Side-chain changes in a minibinder against Arabidopsis Apoptosis inhibitory 5

A proline set within a helix is the most distinctive residue of this site on Apoptosis inhibitory 5 from Arabidopsis. Around it lies a largely helical surface of aliphatic and charged side chains, against which a 76-residue, three-helix minibinder was modelled. All structures and effects described here were computed, so each verdict reflects a prediction and not an experiment.

Target sequence, possibly one domain of the protein: MVDQYSEDANHMEKLKEFDKRLRESKDKSHGVLYDNDLSLKLQNLQDYEGIIEFSKMSIETKELGVDLIPQYFQFYASHSNQAFDAYNDIIEAVDVNITVRVQAIRNLPLFCKDASEFVSKIIDVLVQCLDIDQQE

Starting binder sequence: SEESEEEKFDRLEKILKKLVKKLKESAGSGKGRWARFVAADEDDDDDDEDVIEILLEDIQDSFQEVIEEAKEKAEE

Predicted structure:
């Protein structure tokens, strides 16, 4: 796509499309054999890559992205560093308002729901956002 | 060799307690560094305290469930 003028509207539509496909795949996992279809797994990985990439494109996608990135994080360990880095970029972005930043902080626990790998990074984000001296 | 699972979540819990304390101090003064981070909208005089209180409850609730589950898993 070479038309720059429609890119922002397209980014929001693609983000919603990625979310829809992931949600449908999650629902099918509860109703059919889970984790056996390699092509579906690859498509879901590509959809999450799309969420990570397109959440940073505009103010509107950042507002949705702070919910979507953590919502699916636990299922895609191969992309966990990319996802967290994108999320932190949104928190630090100067063009988001306080409501988005508060929502992003509220969703931080989802990054350590299944594992402790990102606990130290979550602490770093909290320290930066709140200007807390880290002692211990 | 490094920090255990339980120690990581204990450290997160300690930082969360410092967060709560710092936000309470900022709400009392209205001018802390957190107040700049929170106050990005058209400001109102008294609503900053309500926003901070709601944020504190949301943050505590969101982390508490995760921390409790993680500590139970680490104890096994």
């Amino acid at each position: 796509m070479v038309d720059q003028y429609s890119e922002d509207a397209n980014h929001m539509e693609k983000l919603k499309e990625f979310d829809k496909r992931l949600r449908e795949s999650k629902d099918k996992s509860h109703g059919v054999l889970y984790d056996n279809d390699l092509s579906l797994k690859l498509q879901n990985l590509q959809d999450y890559e799309g969420i990570i990439e397109f959440s940073k494109m505009s103010i509107e996608t950042k507002e949705l992205g702070v919910d979507l990135i953590p919502q699916y994080f636990q299922f895609y360990a191969s992309h966990s560093n990319q996802a967290f880095d994108a999320y932190n970029d949104i928190i630090e972005a100067v063009d988001v308002n306080i409501t988005v930043r508060v929502q992003a902080i509220r969703n931080l626990p989802l990054f350590c729901k299944d594992a402790s790998e990102f606990v130290s990074k979550i602490i770093d984000v909290l320290v930066q956002c709140l200007d807390i001296d880290q002692q211990e | 060799s490094e920090e255990s699972e339980e120690e990581k979540f204990d450290r997160l819990e300690k930082i969360l307690k410092k967060l709560v304390k710092k936000l309470k101090e900022s709400a009392g003064s209205g001018k802390g560094r957190w107040a700049r981070f929170v106050a990005a909208d058209e400001d109102d005089d008294d609503d900053d305290e309500d926003v901070i209180e709601i944020l504190l409850e949301d943050i505590q609730d969101s982390f508490q469930e995760v921390i409790e589950e993680a500590k139970e898993k680490a104890e096994e």

Each variant was made from the best design so far, called the parent sequence, and all changes were to the binder.

1. R33P replaced an arginine in helix 2 that rested against target D131. In a word, the predicted effect was neutral, and the parent sequence was retained. Proline still touched D131 and also reached target L130, suggesting that this contact did not require a long, charged side chain.

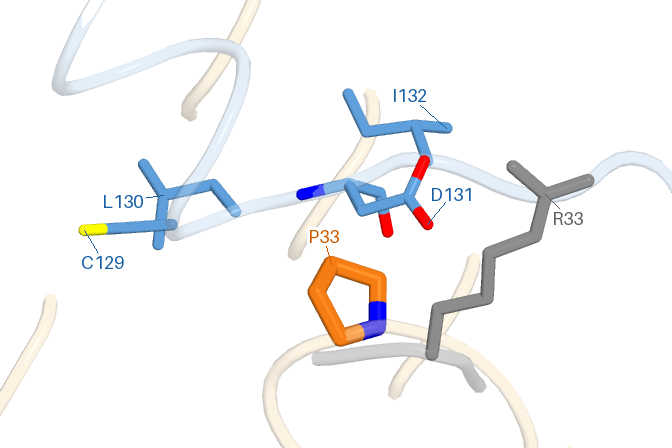
R33P is shown near target L130 and D131, with the old side chain gray, the new one orange and target residues blue. Dashes in these pictures mark polar contacts in a single prediction; the text counts only contacts that most of the models share.

2. R11V removed a helix 1 arginine that hydrogen-bonded to target S120 and lay against target I123. For predicted binding, the change was harmful, and it was discarded. The variant could not be placed reliably on the target. Valine is short and has no side-chain hydrogen-bond donor, so it may have failed to replace either contact.

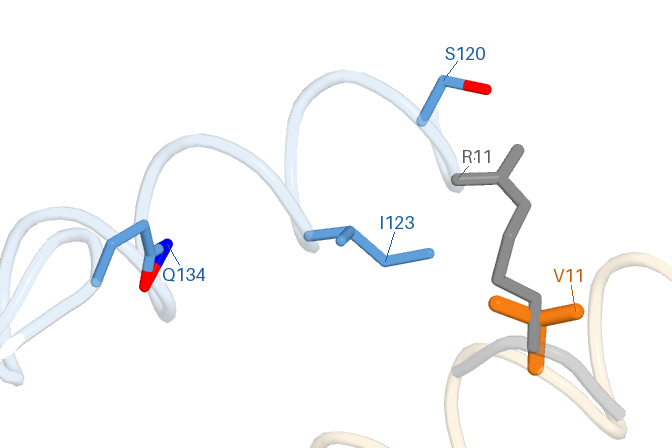
R11V is shown with target S120, I123 and Q134.

3. S26E altered a helix 1 serine that had no stable contact with the target. The variant was predicted to bind more strongly and became the parent sequence. Glutamate made no stable contact either, so the contacts did not explain the gain. Its greater helix propensity or its charge may have contributed.

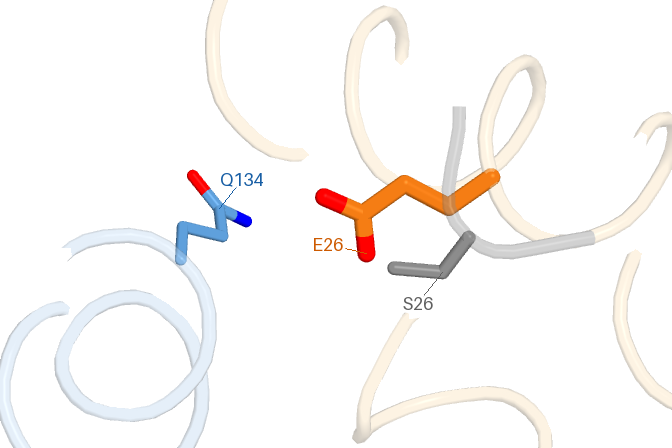
S26E is shown with target Q134.

4. K8W put tryptophan in place of a helix 1 lysine that hydrogen-bonded to target S116 and touched target V119. Calculations indicated that it strongly disfavored complex formation, and lysine was retained. No dependable binding geometry emerged. The rigid indole may have been too bulky for a place that accommodated a slender, flexible chain.

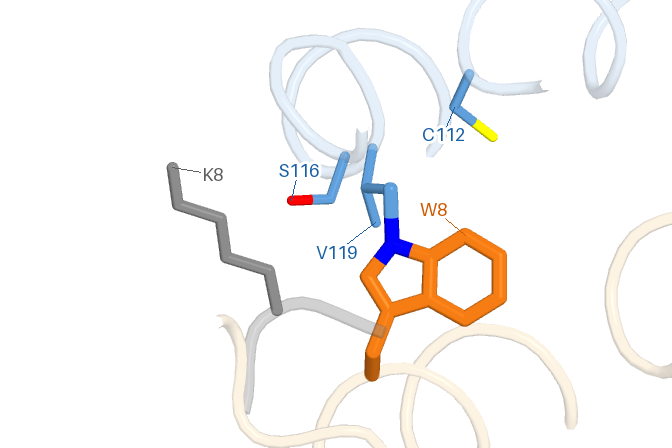
K8W is shown with target C112, S116 and V119.

5. I15V and A70G were made together. In helix 1, I15 touched target I123, whereas A70 in helix 3 had no lasting target contact. Swapped into the parent sequence, the pair boosted predicted binding, and both were carried forward. V15 touched target I123 and L126, while binder F9 lost contact with target C112. Helix 1 may have settled differently, but neither change could be credited alone.

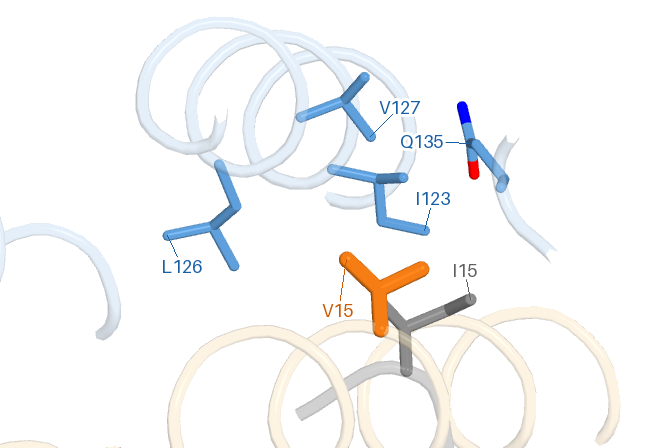
I15V is shown with target I123, L126 and V127.

6. V66S replaced a helix 3 valine that sat against target P109 and C112. The prediction was that binding would be compromised, so valine stayed. Serine only grazed P109 and no longer reached C112. A small hydroxyl-bearing side chain was probably a poor cover for this nonpolar patch.

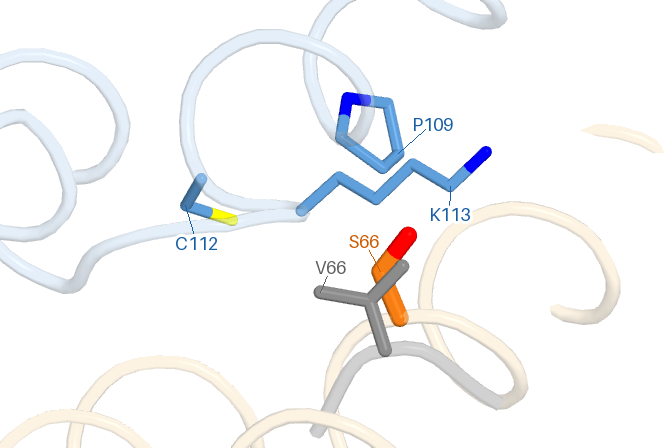
V66S is shown with target P109, C112 and K113.

7. R33P was tried again, now in a parent sequence where R33 both touched target D131 and formed a salt bridge with it. The computed result was best summed up as neutral, and the change was not kept. Proline lay against target D133 and E136, binder V15 gained target V127, and binder W34 gained target R101. These contacts may have offset the lost ion pair.

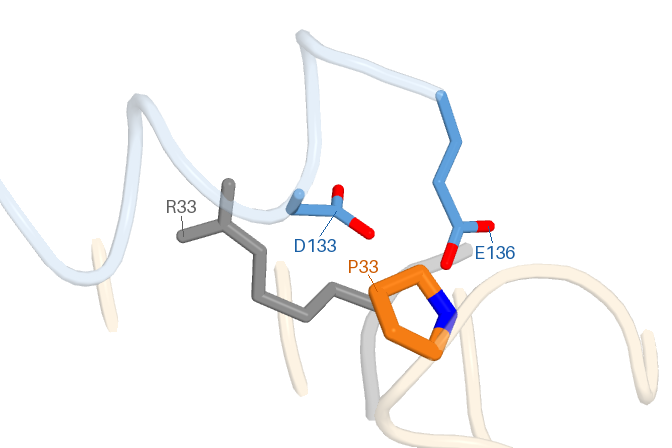
R33P is shown with target D133 and E136, with the old binder laid onto the new pose.

8. D58W replaced a helix 3 aspartate that lay against target R106 and formed a salt bridge with it. For modelled binding to the target, this was harmful, and aspartate was retained. Tryptophan still touched R106 but could not pair with its charge. The comparison suggested that charge complementarity mattered more here than a large contact surface.

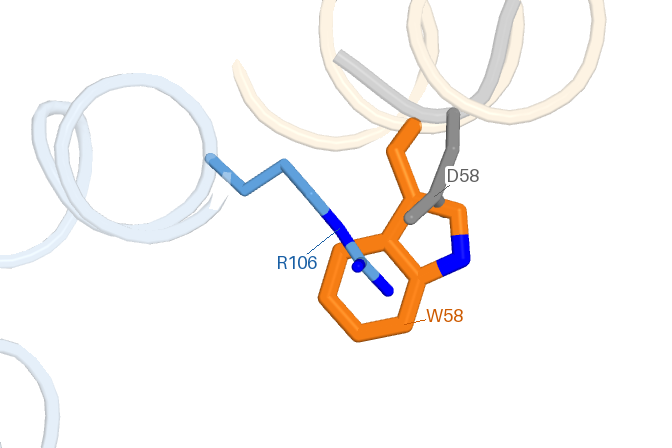
D58W is shown with target R106.

9. K22R exchanged one basic residue for another in helix 1, where lysine touched target L130. The variant was expected to bind about as strongly as the parent sequence and was set aside. Arginine kept the contact and added a hydrogen bond to the L130 backbone, but binder R33 no longer rested on target D131. Gain and loss may have cancelled.

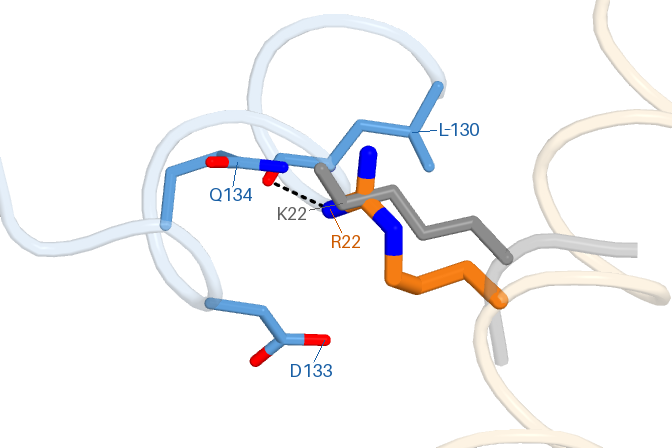
K22R is shown with target L130, D133 and Q134.

10. L16Y altered a helix 1 leucine with no consistent target contact. Calculations indicated that the change favored complex formation, and it entered the parent sequence. Tyrosine only brushed target L126, but other contacts shifted. Binder W34 gained target R101, binder F63 lost target L108, and binder R33 left target D131 to lie near the like-charged R101. These mixed shifts offered no clear explanation, although the larger ring may have adjusted how the helices sat together.

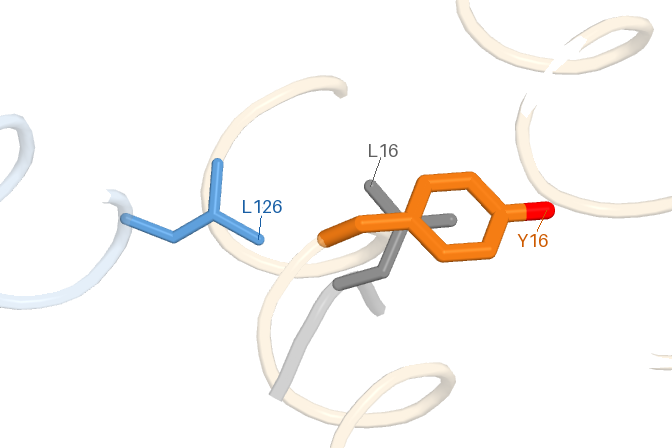
L16Y is shown with target L126.

11. F9D and R11F were combined in helix 1, where F9 lay against target S116 and V119, and R11 against target I123. Introduced into the parent sequence, they severely impaired predicted binding and were discarded. The complex could not be modelled with confidence. A carboxylate beside nonpolar V119 would plausibly be costly, but replacing R11 had already been unfavorable once, so either change or both could have been responsible.

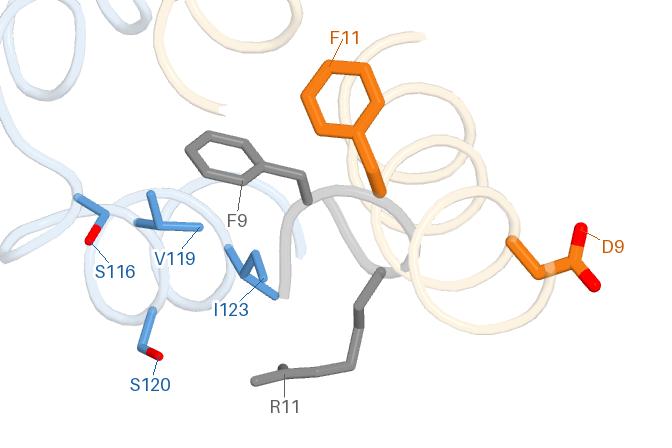
F9D and R11F are shown with target S116, V119, S120 and I123, with the variant laid onto the earlier design's pose.

12. V15W and F63V enlarged a helix 1 residue and shrank one in helix 3. Both original side chains touched target L126, and F63 also touched target P109. With these changes, binding was expected to be greatly compromised, and neither was kept. W15 met target I123, V127 and L130, while V63 retained only P109, leaving neither on L126. Binder L12 lost target V119 and binder I59 lost target I105, although binder K8, F9 and L12 gained other contacts. Disrupted hydrophobic packing was a likely cause, but the two changes were not separated.

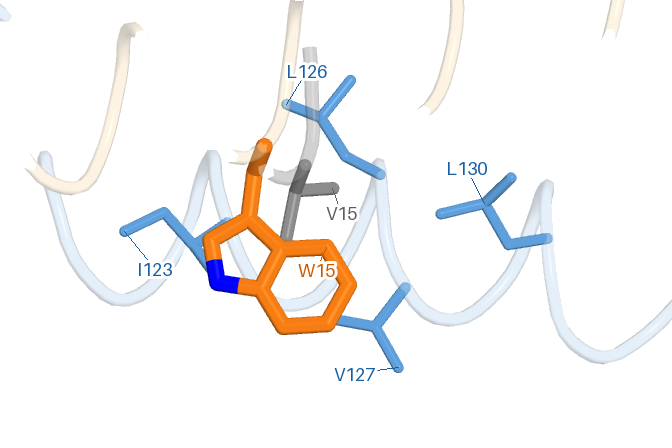
V15W is shown with target I123, L126, V127 and L130.

13. F9Y added a hydroxyl to the helix 1 ring that rested on target S116 and V119. In a word, the prediction was neutral, and phenylalanine stayed. Tyrosine touched the same residues, suggesting that the shared ring supplied the contact and the hydroxyl added little.

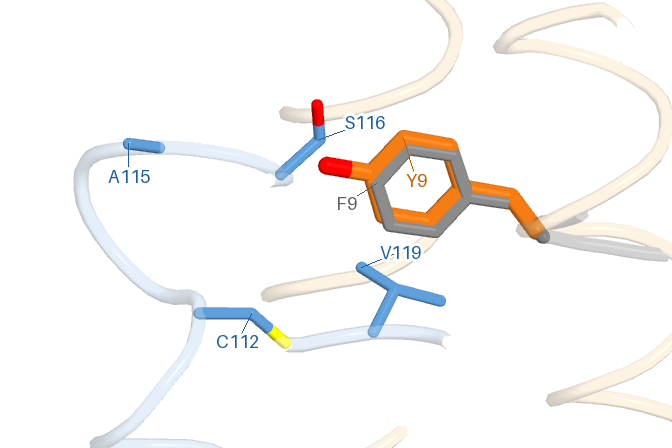
F9Y is shown with target C112, A115, S116 and V119.

14. V15I restored the original helix 1 residue where valine touched target L126. For predicted binding, the reversal was inconsequential, and valine remained. Isoleucine touched target L126 and V127, so either branched side chain appeared to fit. This cast doubt on valine as the source of the gain in variant 5, although the parent sequence had since acquired Y16 and A70G had not been tested alone.

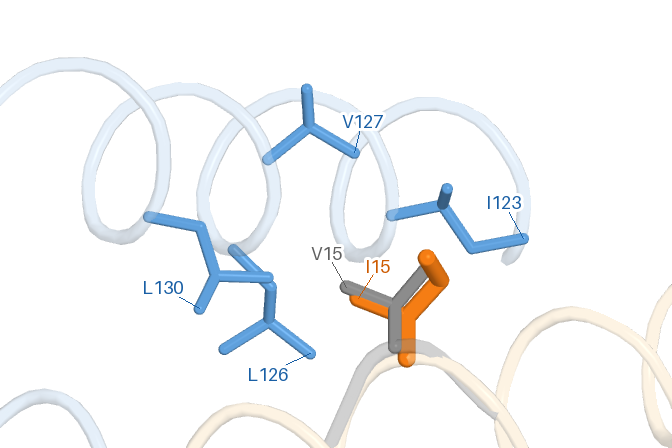
V15I is shown with target I123, L126, V127 and L130.

15. K22R was repeated, with the lysine now touching target L130 and D133 and forming a salt bridge to the latter. The variant was predicted to bind about as strongly, and lysine was kept. Arginine preserved the salt bridge and the L130 contact and hydrogen-bonded to the L130 backbone. Binder V15 also reached target V127, and binder R33 moved away from target R101. The two basic residues appeared interchangeable despite these differences.

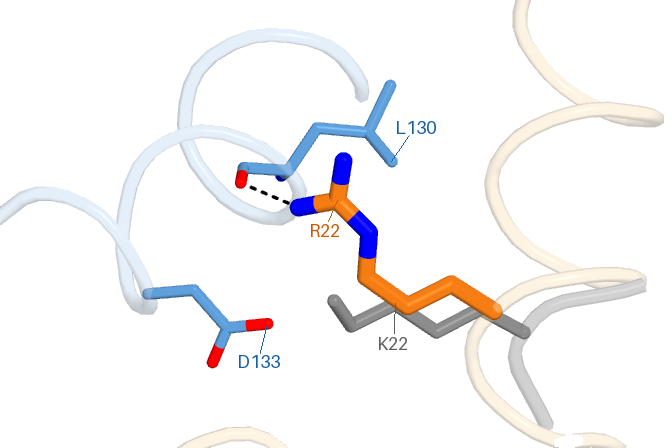
K22R is shown with target L130 and D133.

16. L12M replaced a helix 1 leucine lodged against target V119 and I123. Calculations indicated that it was neutral toward complex formation, and it was not adopted. Methionine touched target I122 and I123, while binder W34 lost target I105. The flexible chain seemed to trade one nonpolar contact for a comparable one.

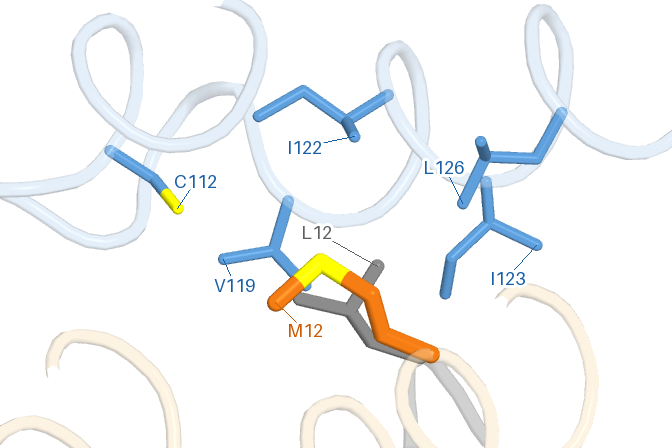
L12M is shown with target V119, I122 and I123.

17. L23W enlarged a helix 1 leucine that made no persistent target contact. Placed in the parent sequence, the change boosted predicted binding and was carried forward. Tryptophan lay against target R101, V102 and I105 and hydrogen-bonded to target D133. Binder W34 gave up R101 and I105, while binder F63 regained target L108. The indole probably spanned a gap that leucine could not, offering both a broad nonpolar face and an NH donor.

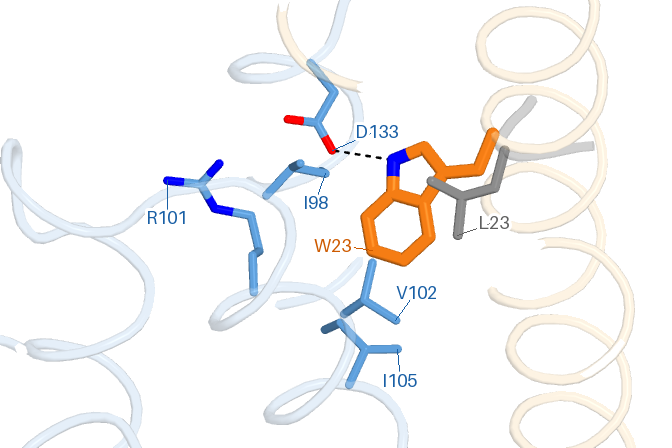
L23W is shown with target R101, V102, I105 and D133.

18. F9Y was revisited in the new parent sequence, where F9 still touched target S116 and V119. Binding was predicted to be essentially untouched, and the change was not kept. Tyrosine preserved both contacts. Elsewhere, binder R33 formed a salt bridge with target E136, binder F63 gained target I122, and binder K22 lost target L130. Once more, either aromatic ring seemed acceptable.

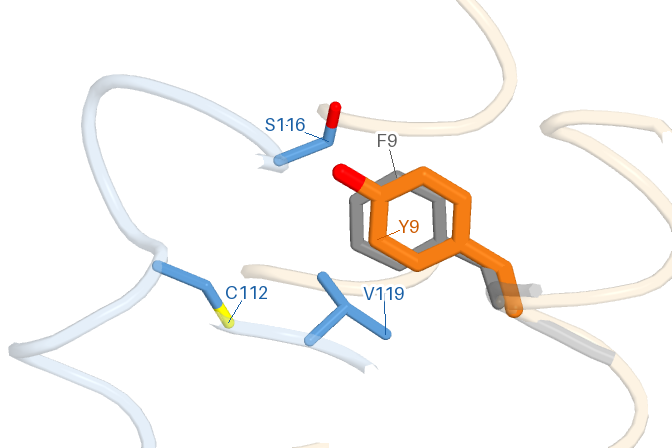
F9Y is shown with target C112, S116 and V119.

The best design overall was variant 17, which carried I15V, L16Y, L23W, S26E and A70G. Its predicted binding was far better than that of the starting design, and its interface was modelled with confidence.

Final binder sequence: SEESEEEKFDRLEKVYKKLVKKWKEEAGSGKGRWARFVAADEDDDDDDEDVIEILLEDIQDSFQEVIEEGKEKAEE

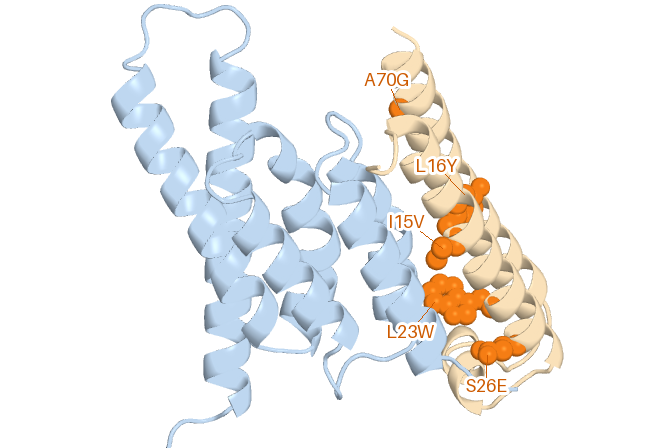
The final complex is shown with the target pale blue, the binder pale orange and the side chains that differ from the start as orange spheres.

Taken together, the predictions favored a binder that covered the target's nonpolar surface with suitably sized side chains. In helix 1, this meant phenylalanine or tyrosine at position 9 against target V119, leucine or methionine at 12 against target I123, and valine or isoleucine at 15 against target L126. Tryptophan was favored at 23, where it joined packing around target I105 to a hydrogen bond with target D133. In helix 3, F63 and V66 covered the region around target P109. Binder L19, W34, F37, L55 and I59 added further nonpolar contacts, but were never varied.

Among polar positions, the predictions favored aspartate at 58 opposite target R106, lysine at 8 and arginine at 11, and they accepted either lysine or arginine at 22. Position 33 tolerated proline. Tyrosine at 16 and glutamate at 26 were preferred despite little or no direct contact. The changes to avoid, according to the predictions, were tryptophan at 8 or 58, valine at 11, serine at 66, and the pairs F9D with R11F and V15W with F63V.